Side-chain changes in a minibinder for the Mediator subunit Med11

The binder covers a helical, largely hydrophobic surface of its target, where phenylalanines and leucines lie among smaller side chains, with a lysine and an arginine at one edge. The target is Mediator of RNA polymerase II transcription subunit 11 (Med11) from Saccharomycetaceae, and the binder is a helical protein of 85 residues.

Target sequence: MQPPYIQERLKSLNDIETQLCSMLQEASQVTFIFGELKRGNESVKPQFENHVKQFYERLDKSTTQLRKEIQLLDENVGTRLLPINVNKKALGQDTEKMEEQLDLLSAILDPSKSK

Starting binder sequence: SRPIRRITRTLLSLAPFLPPRLSTRVLALAAVLLELLADDDNPEEYEELRRMYREAVEEHKRRYGEEAGEAVEEEARRIGDVVFN

Backbone model:
């Protein structure tokens, strides 16, 4: 039986993983369609542009949500029992390193948002 | 193409944070995108992306073993067969 706070965190992390998988599906479509454009098939140009747009929208949502989750973890250390089994495979290293990499990704996506 | 270069950079930046199966797919997509970018109009960024790719694959192999590097190559070949044929 898990407290509601922990259940909300786990659901949010699962949503982030789902958005990243959707982003990768968009990247696969972009790759295939770029090959078609290189072969001279101009009819797929609207599809190309749509998948590029969708890729960035999925990435923006997942990184924004992940940044909020990192902030919640930092704010609640020492005040709540945190889930010990945070999915390190999906997030990689410790939270400080993850946030640095998310800042780099945000700068790549939108240089005007970077500090 | 600038959008393609940005996507390739993004994929290479994400790979260290993903589980091994997703990271393998990301690196394979980046490899195919780099092949498509070989005659692109920005050779400086292309060479930077190639360096990033080599570094990302070496890190992937250090974390998960040489088989993980072979998996990237196999997946890239599979994707490339569809894209280039």
């Amino acid at each position: 039986m898990q407290p509601p706070y922990i259940q909300e965190r786990l659901k949010s992390l699962n949503d982030i993983e789902t958005q990243l998988c959707s982003m990768l599906q968009e990247a696969s479509q972009v790759t295939f369609i770029f090959g078609e454009l290189k072969r001279g098939n101009e009819s797929v140009k609207p599809q190309f542009e749509n998948h590029v747009k969708q890729f960035y929208e999925r990435l923006d949502k997942s990184t924004t949500q992940l940044r909020k989750e990192i902030q919640l973890l930092d704010e609640n250390v020492g005040t709540r029992l945190l889930p010990i089994n945070v999915n390190k495979k999906a997030l990689g290293q410790d939270t400080e390193k993850m946030e640095e990499q998310l800042d780099l990704l945000s700068a790549i996506l939108d240089p005007s948002k970077s500090k | 193409s600038r959008p393609i270069r940005r996507i390739t950079r993004t994929l290479l930046s994400l790979a260290p944070f993903l589980p091994p199966r997703l990271s393998t797919r990301v690196l394979a997509l980046a490899a195919v995108l780099l092949e498509l970018l070989a005659d692109d109009d920005n050779p400086e960024e292309y060479e930077e992306l190639r360096r990033m790719y080599r570094e990302a694959v070496e890190e992937h192999k250090r974390r998960y073993g040489e088989e993980a590097g072979e998996a990237v190559e196999e997946e890239a070949r599979r994707i490339g067969d569809v894209v280039f044929n």

Every structure and every shift in binding described here is a computed prediction, not a measurement. Each trial changes the current lead, meaning the best binder so far, and is judged against it. The starting design is the first lead.

Trial 1. Problem: What does L14P/L36Y do to the starting design? Solution: The pair is predicted to be severely damaging. Binder Leu14 originally rests against target Met23 and Leu59, and binder Leu36 against target Phe34, but the variant cannot be placed reliably. Proline probably disrupts the first helix, although the two changes are not tested separately.

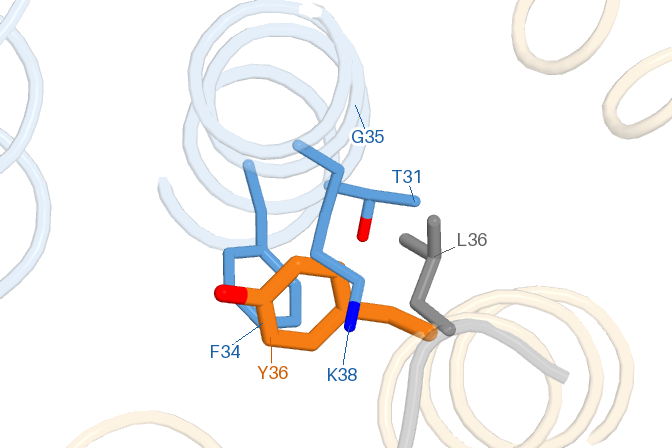
L36Y, laid onto the earlier pose near target Thr31, Phe34, Gly35 and Lys38, with the old side chain gray, the new one orange and target residues blue. These views use one predicted model apiece and draw its polar contacts as dashes; only those that persist from model to model count as bonds in the text.

Trial 2. Problem: How does L36K/N85E fare? Solution: It is predicted to be damaging. Binder Lys36 keeps leucine's contact with target Phe34 and its backbone hydrogen bond to target Lys38, while binder residue 85 only grazes target Arg39 in either form. A positive charge beside target Lys38 may be unfavorable, but neither change can be blamed alone.

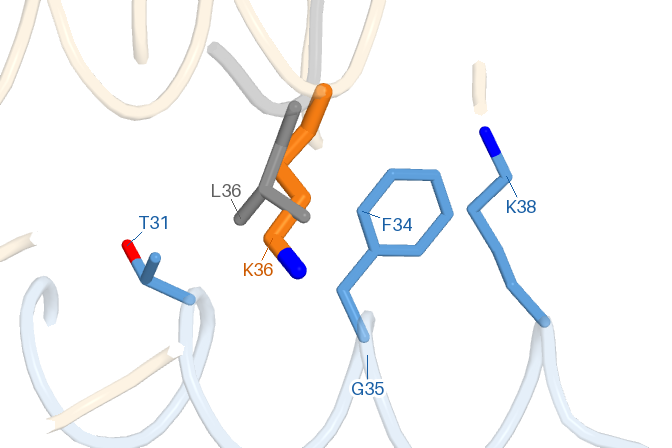
L36K beside target Thr31, Phe34, Gly35 and Lys38.

Trial 3. Problem: What follows from L18M/L29W? Solution: The prediction is that it is severely damaging. In the current lead, Leu18 just brushes target Leu20, while Leu29 fits against target Ala27, Ser28 and Thr31. The variant has no dependable binding position. Tryptophan may be too bulky for that close approach between helices, though methionine could contribute.

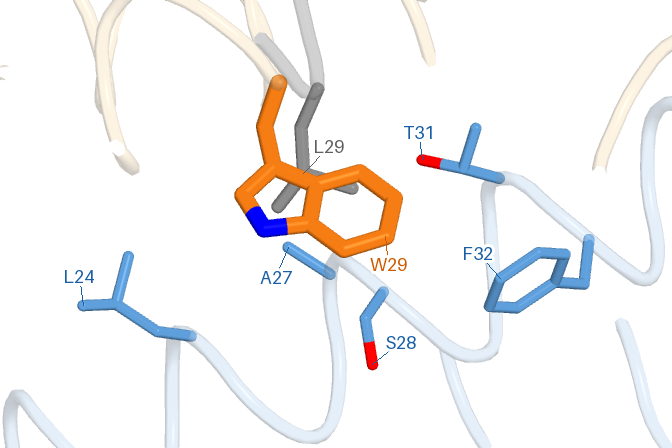
L29W with target Leu24, Ala27, Ser28, Thr31 and Phe32.

Trial 4. Problem: What is the effect of I4L/S13A? Solution: Together these changes are predicted to be damaging. Binder Leu4 still meets target Phe34 and Phe48, and binder Ala13 gains a contact with target Leu105. However, binder Ile7 loses its contact with target Val52 and its backbone hydrogen bond to target Tyr56. Either change might seat the first helix less well.

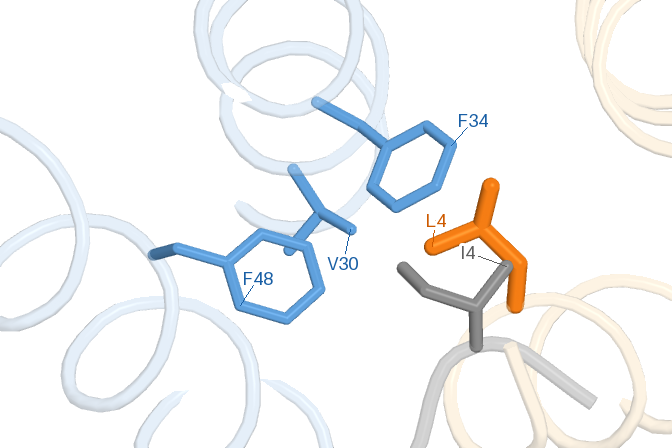
I4L near target Val30, Phe34 and Phe48.

Trial 5. Problem: How does the design respond to L11R? Solution: Arginine here is predicted to be severely damaging. Binder Leu11 lies against target Ala27 and Phe55, and its replacement leaves no convincing model of the complex. A long, charged side chain probably cannot be accommodated on this nonpolar patch.

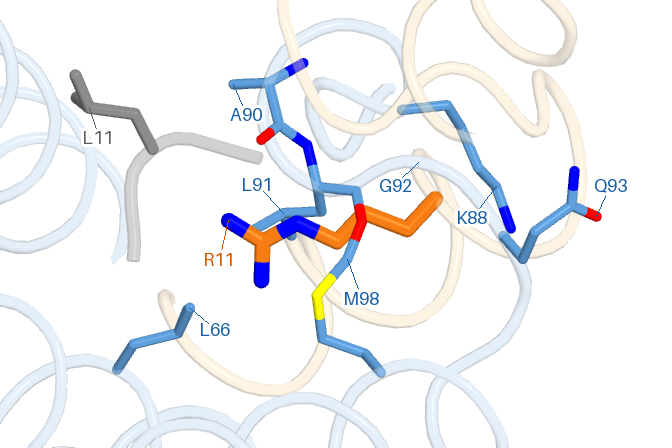
L11R, laid onto the earlier pose, with target residues including Leu66, Lys88, Leu91 and Met98.

Trial 6. Problem: What does L29V/F84G do? Solution: This combination is predicted to be damaging. Binder Val29 reaches target Ala27 but no longer Ser28 or Thr31, although binder Arg25 picks up target Leu24. Binder residue 84 remains marginal to target Arg39. Lost packing at position 29 could explain the result, as could glycine loosening the fourth helix.

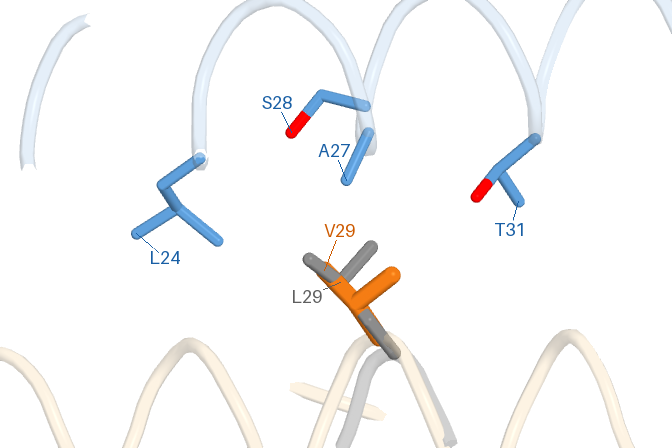
L29V facing target Leu24, Ala27, Ser28 and Thr31.

Trial 7. Problem: What comes of D40E? Solution: It is predicted to be advantageous. Binder Asp40, in a loop, has no lasting contact with the target, whereas Glu40 forms a salt bridge with target Lys38. The extra methylene group probably brings the same negative charge within reach. D40E is carried forward in the current lead.

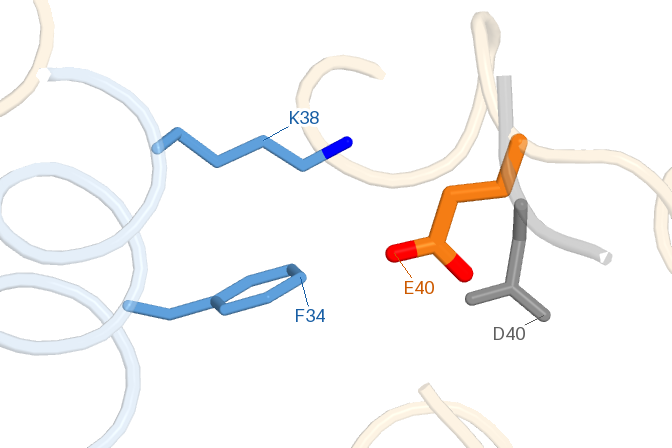
D40E with target Phe34 and Lys38.

Trial 8. Problem: How does L36D compare with the current lead? Solution: The change is predicted to be severely damaging. Binder Asp36 still touches target Phe34 and makes a salt bridge with target Lys38, but binder Asp39 and Glu40 lose their bridges to that lysine. The binder shifts, gaining contacts with target Phe48 and Tyr56 while its Leu11 leaves target Ala27. The new ion pair seems a poor exchange for leucine's nonpolar packing.

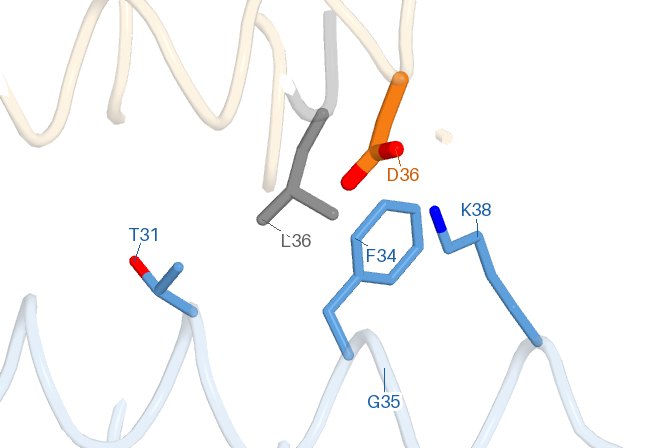
L36D beside target Thr31, Phe34, Gly35 and Lys38.

Trial 9. Problem: What happens with L11F/E40R? Solution: A damaging effect is predicted. Binder Phe11 retains the contacts with target Ala27 and Phe55, and binder Arg6 gains one with target Tyr56, but position 40 loses its salt bridge to target Lys38. Charge reversal is a plausible cause, though the larger ring may also fit less well.

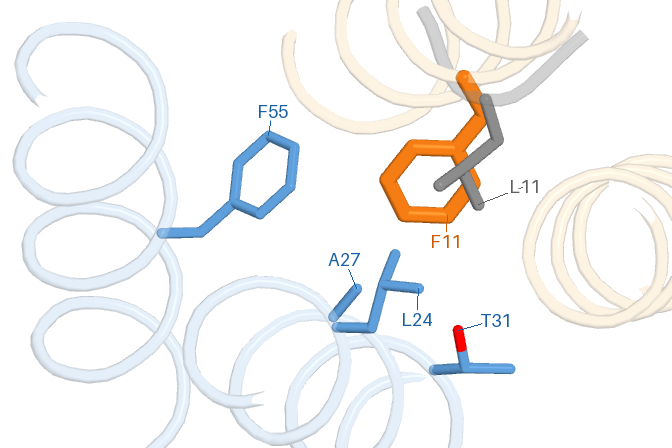
L11F among target Leu24, Ala27, Thr31 and Phe55.

Trial 10. Problem: What is the effect of R9L? Solution: Leucine here is predicted to be damaging. Both the old and the new side chain lie against target Ile108, so the contacts do not explain the difference.

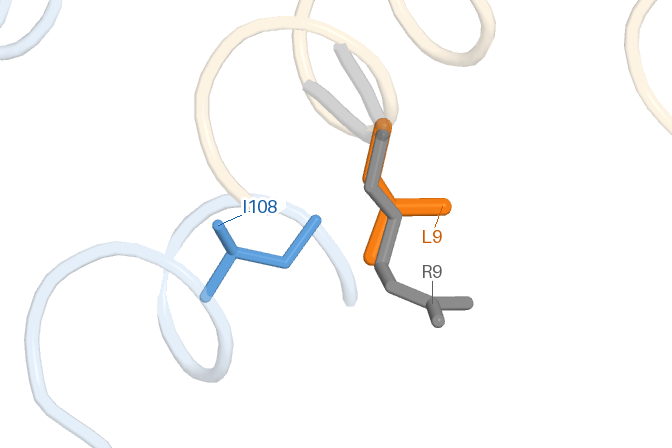
R9L next to target Ile108.

Trial 11. Problem: How does S13R fare? Solution: It is predicted to be tolerated, with no clear gain or loss. Binder Ser13 only skims target Leu105, and Arg13 finds no consistent partner, which suggests that little depends on this side chain in this setting. The current lead keeps serine.

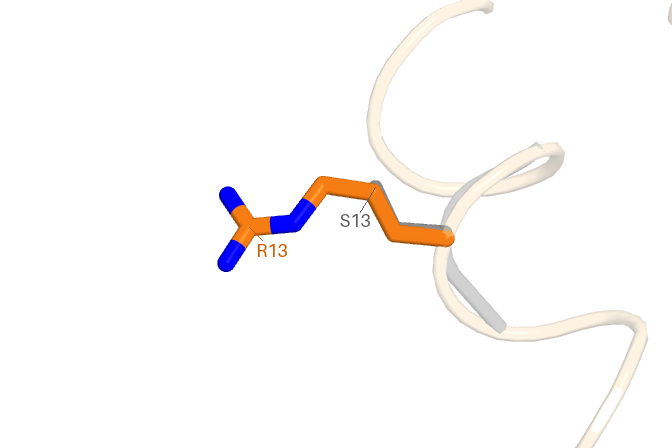
S13R, with the old binder laid onto the new pose and no target residue near enough to draw.

Trial 12. Problem: What does L11V do? Solution: The change is predicted to be damaging. Binder Val11 keeps target Phe55 but loses target Ala27, while binder Arg6 gains a hydrogen bond to the backbone of target Ile108. Valine is nonpolar but appears too short to span the patch that leucine covers.

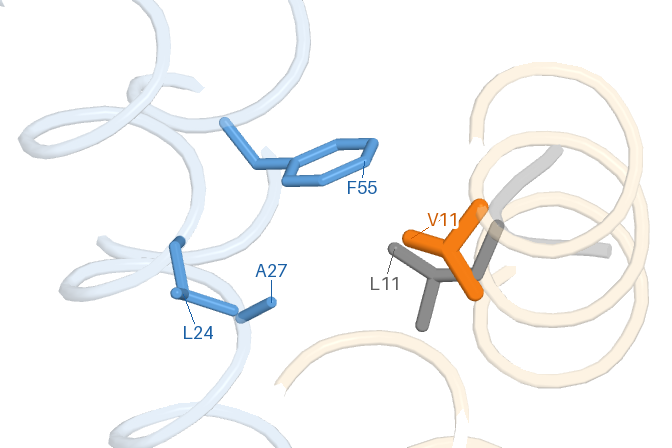
L11V with target Leu24, Ala27 and Phe55.

Trial 13. Problem: What follows from L36F? Solution: Phenylalanine is predicted to be tolerated, about level with leucine. The ring lies against target Phe34, Gly35 and Lys38, without the former backbone hydrogen bond. Binder Asp39 loses its salt bridge, and binder Ile7 loses its contact with target Val52 and its hydrogen bond to target Tyr56. Broader packing may offset these losses. The current lead keeps Leu36.

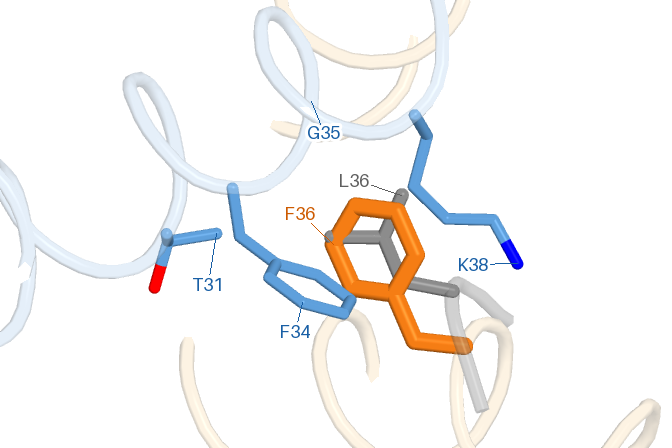
L36F beside target Thr31, Phe34, Gly35 and Lys38.

Trial 14. Problem: How does the design respond to L14E? Solution: The predicted effect is damaging. Binder Leu14 sits among target Met23, Leu59 and Leu105, whereas Glu14 holds no stable contact. A carboxylate probably prefers water to these hydrophobic neighbors, leaving the patch unfilled.

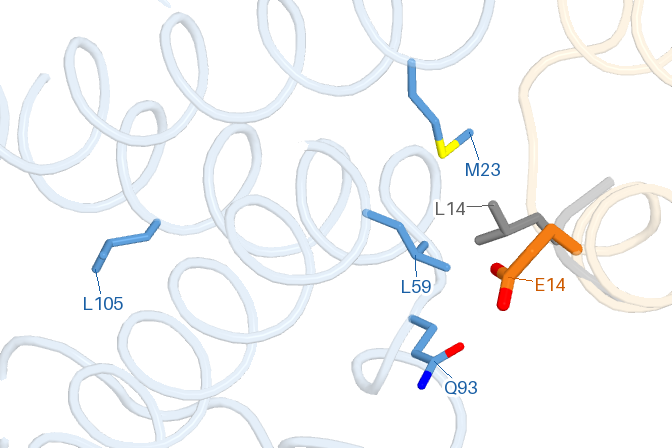
L14E with target Met23, Leu59, Gln93 and Leu105.

Trial 15. Problem: What comes of I4V? Solution: Valine is predicted to be advantageous. It meets target Phe34 and Phe48 just as isoleucine does, so the contacts alone give no explanation. A compact, beta-branched side chain may fit these rings more easily, which would agree with the result for I4L/S13A. I4V joins D40E in the current lead.

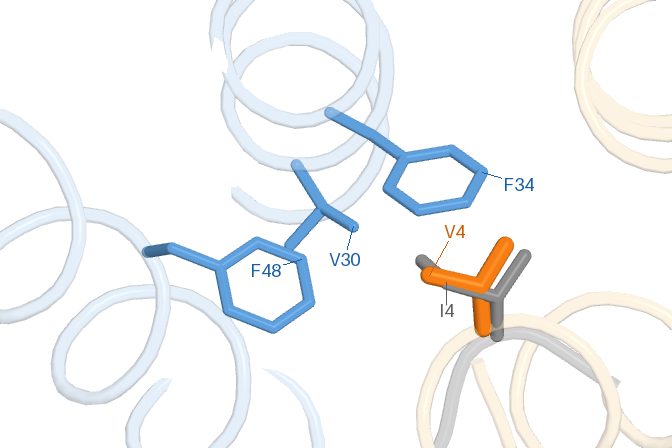
I4V near target Val30, Phe34 and Phe48.

Trial 16. Problem: What happens with S1Y? Solution: It is predicted to be severely damaging. Binder Ser1 touches target Phe34, and Tyr1 extends this to target Leu37 and Phe48. The added contacts do not account for the loss, although the ring might crowd the site that binder Val4 also uses.

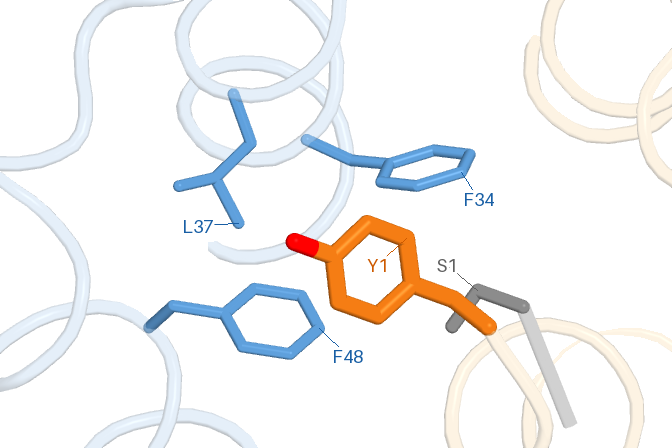
S1Y with target Phe34, Leu37 and Phe48.

Trial 17. Problem: How does S13R/V26A compare with the current lead? Solution: The pair is predicted to be advantageous. Binder Arg13 settles against target Ile108, which serine only brushes, while binder Ala26 largely gives up valine's contact with target Leu24. Elsewhere, binder Phe17, Arg25 and Val83 gain contacts with target Leu104, Leu24 and Thr31, respectively. Since S13R alone is neutral in an earlier lead, alanine may help the helices reseat, but V26A is not tested alone. Both changes are carried forward.

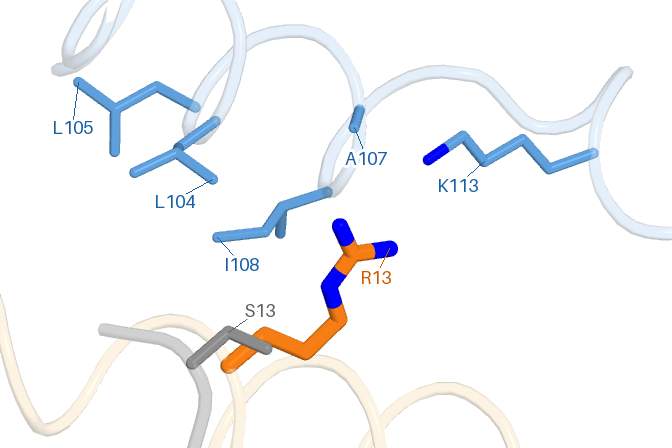
S13R near target Leu104, Leu105, Ala107, Ile108 and Lys113.

Trial 18. Problem: What is the effect of R13I/F17W? Solution: These changes are predicted to be tolerated, with little net difference. Binder Arg13 contacts target Ile108, and binder Phe17 contacts target Leu104 and Leu105, yet neither replacement keeps a regular partner. This part of the interface may therefore contribute only modestly. The current lead is unchanged.

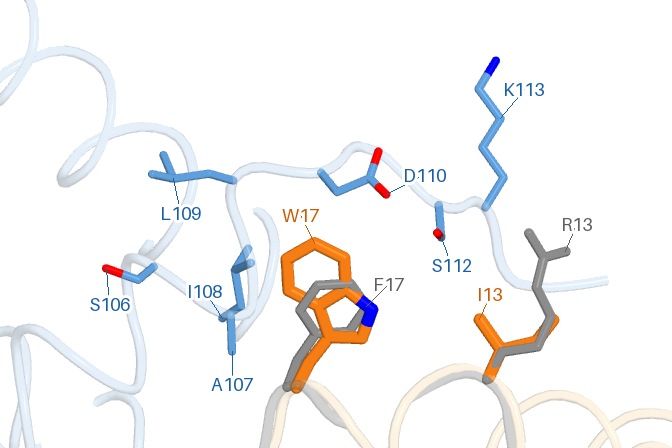
R13I/F17W, with the old binder laid onto the new pose, near target residues including Ala107, Ile108, Leu109 and Asp110.

The best design overall carries I4V/S13R/V26A/D40E. Taken together, these changes are predicted to be strongly advantageous over the start, and the interface is modelled with confidence.

Final binder sequence: SRPVRRITRTLLRLAPFLPPRLSTRALALAAVLLELLADEDNPEEYEELRRMYREAVEEHKRRYGEEAGEAVEEEARRIGDVVFN

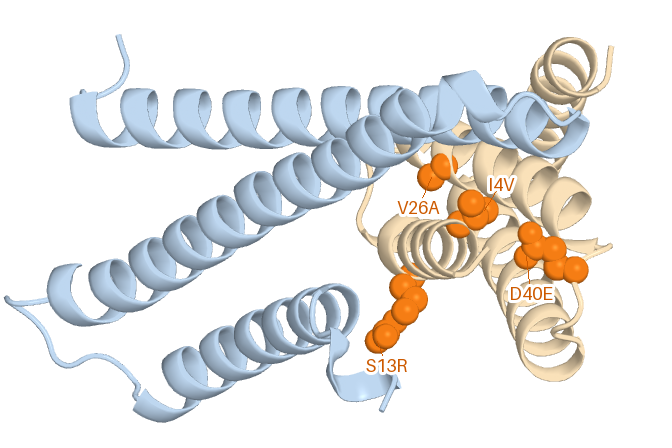
The whole final complex, with the target pale blue, the binder pale orange and the side chains that differ from the start shown as orange spheres.

The predictions favor a binder that lays well-sized hydrophobic side chains along the target's helices. On the binder's first helix, that means valine at position 4 against target Phe34 and Phe48, leucine at 11 across target Ala27 and Phe55, and leucine at 14 by target Met23. Binder Ile7 also lies in this patch, though it is never varied. On the second helix, position 36 suits leucine or phenylalanine against target Phe34, and paired changes point to leucine at 29 against target Ala27 and Ser28.

At the edges, the predictions favor glutamate at binder position 40, which joins Asp39 in pairing with target Lys38, and the combination of binder Arg13 with Ala26. They argue against charge at binder positions 11, 14 and 36, a shorter side chain at 11, leucine at 9 and tyrosine at 1. Proline at 14 and tryptophan at 29 are also suspect, although each appears only alongside another change.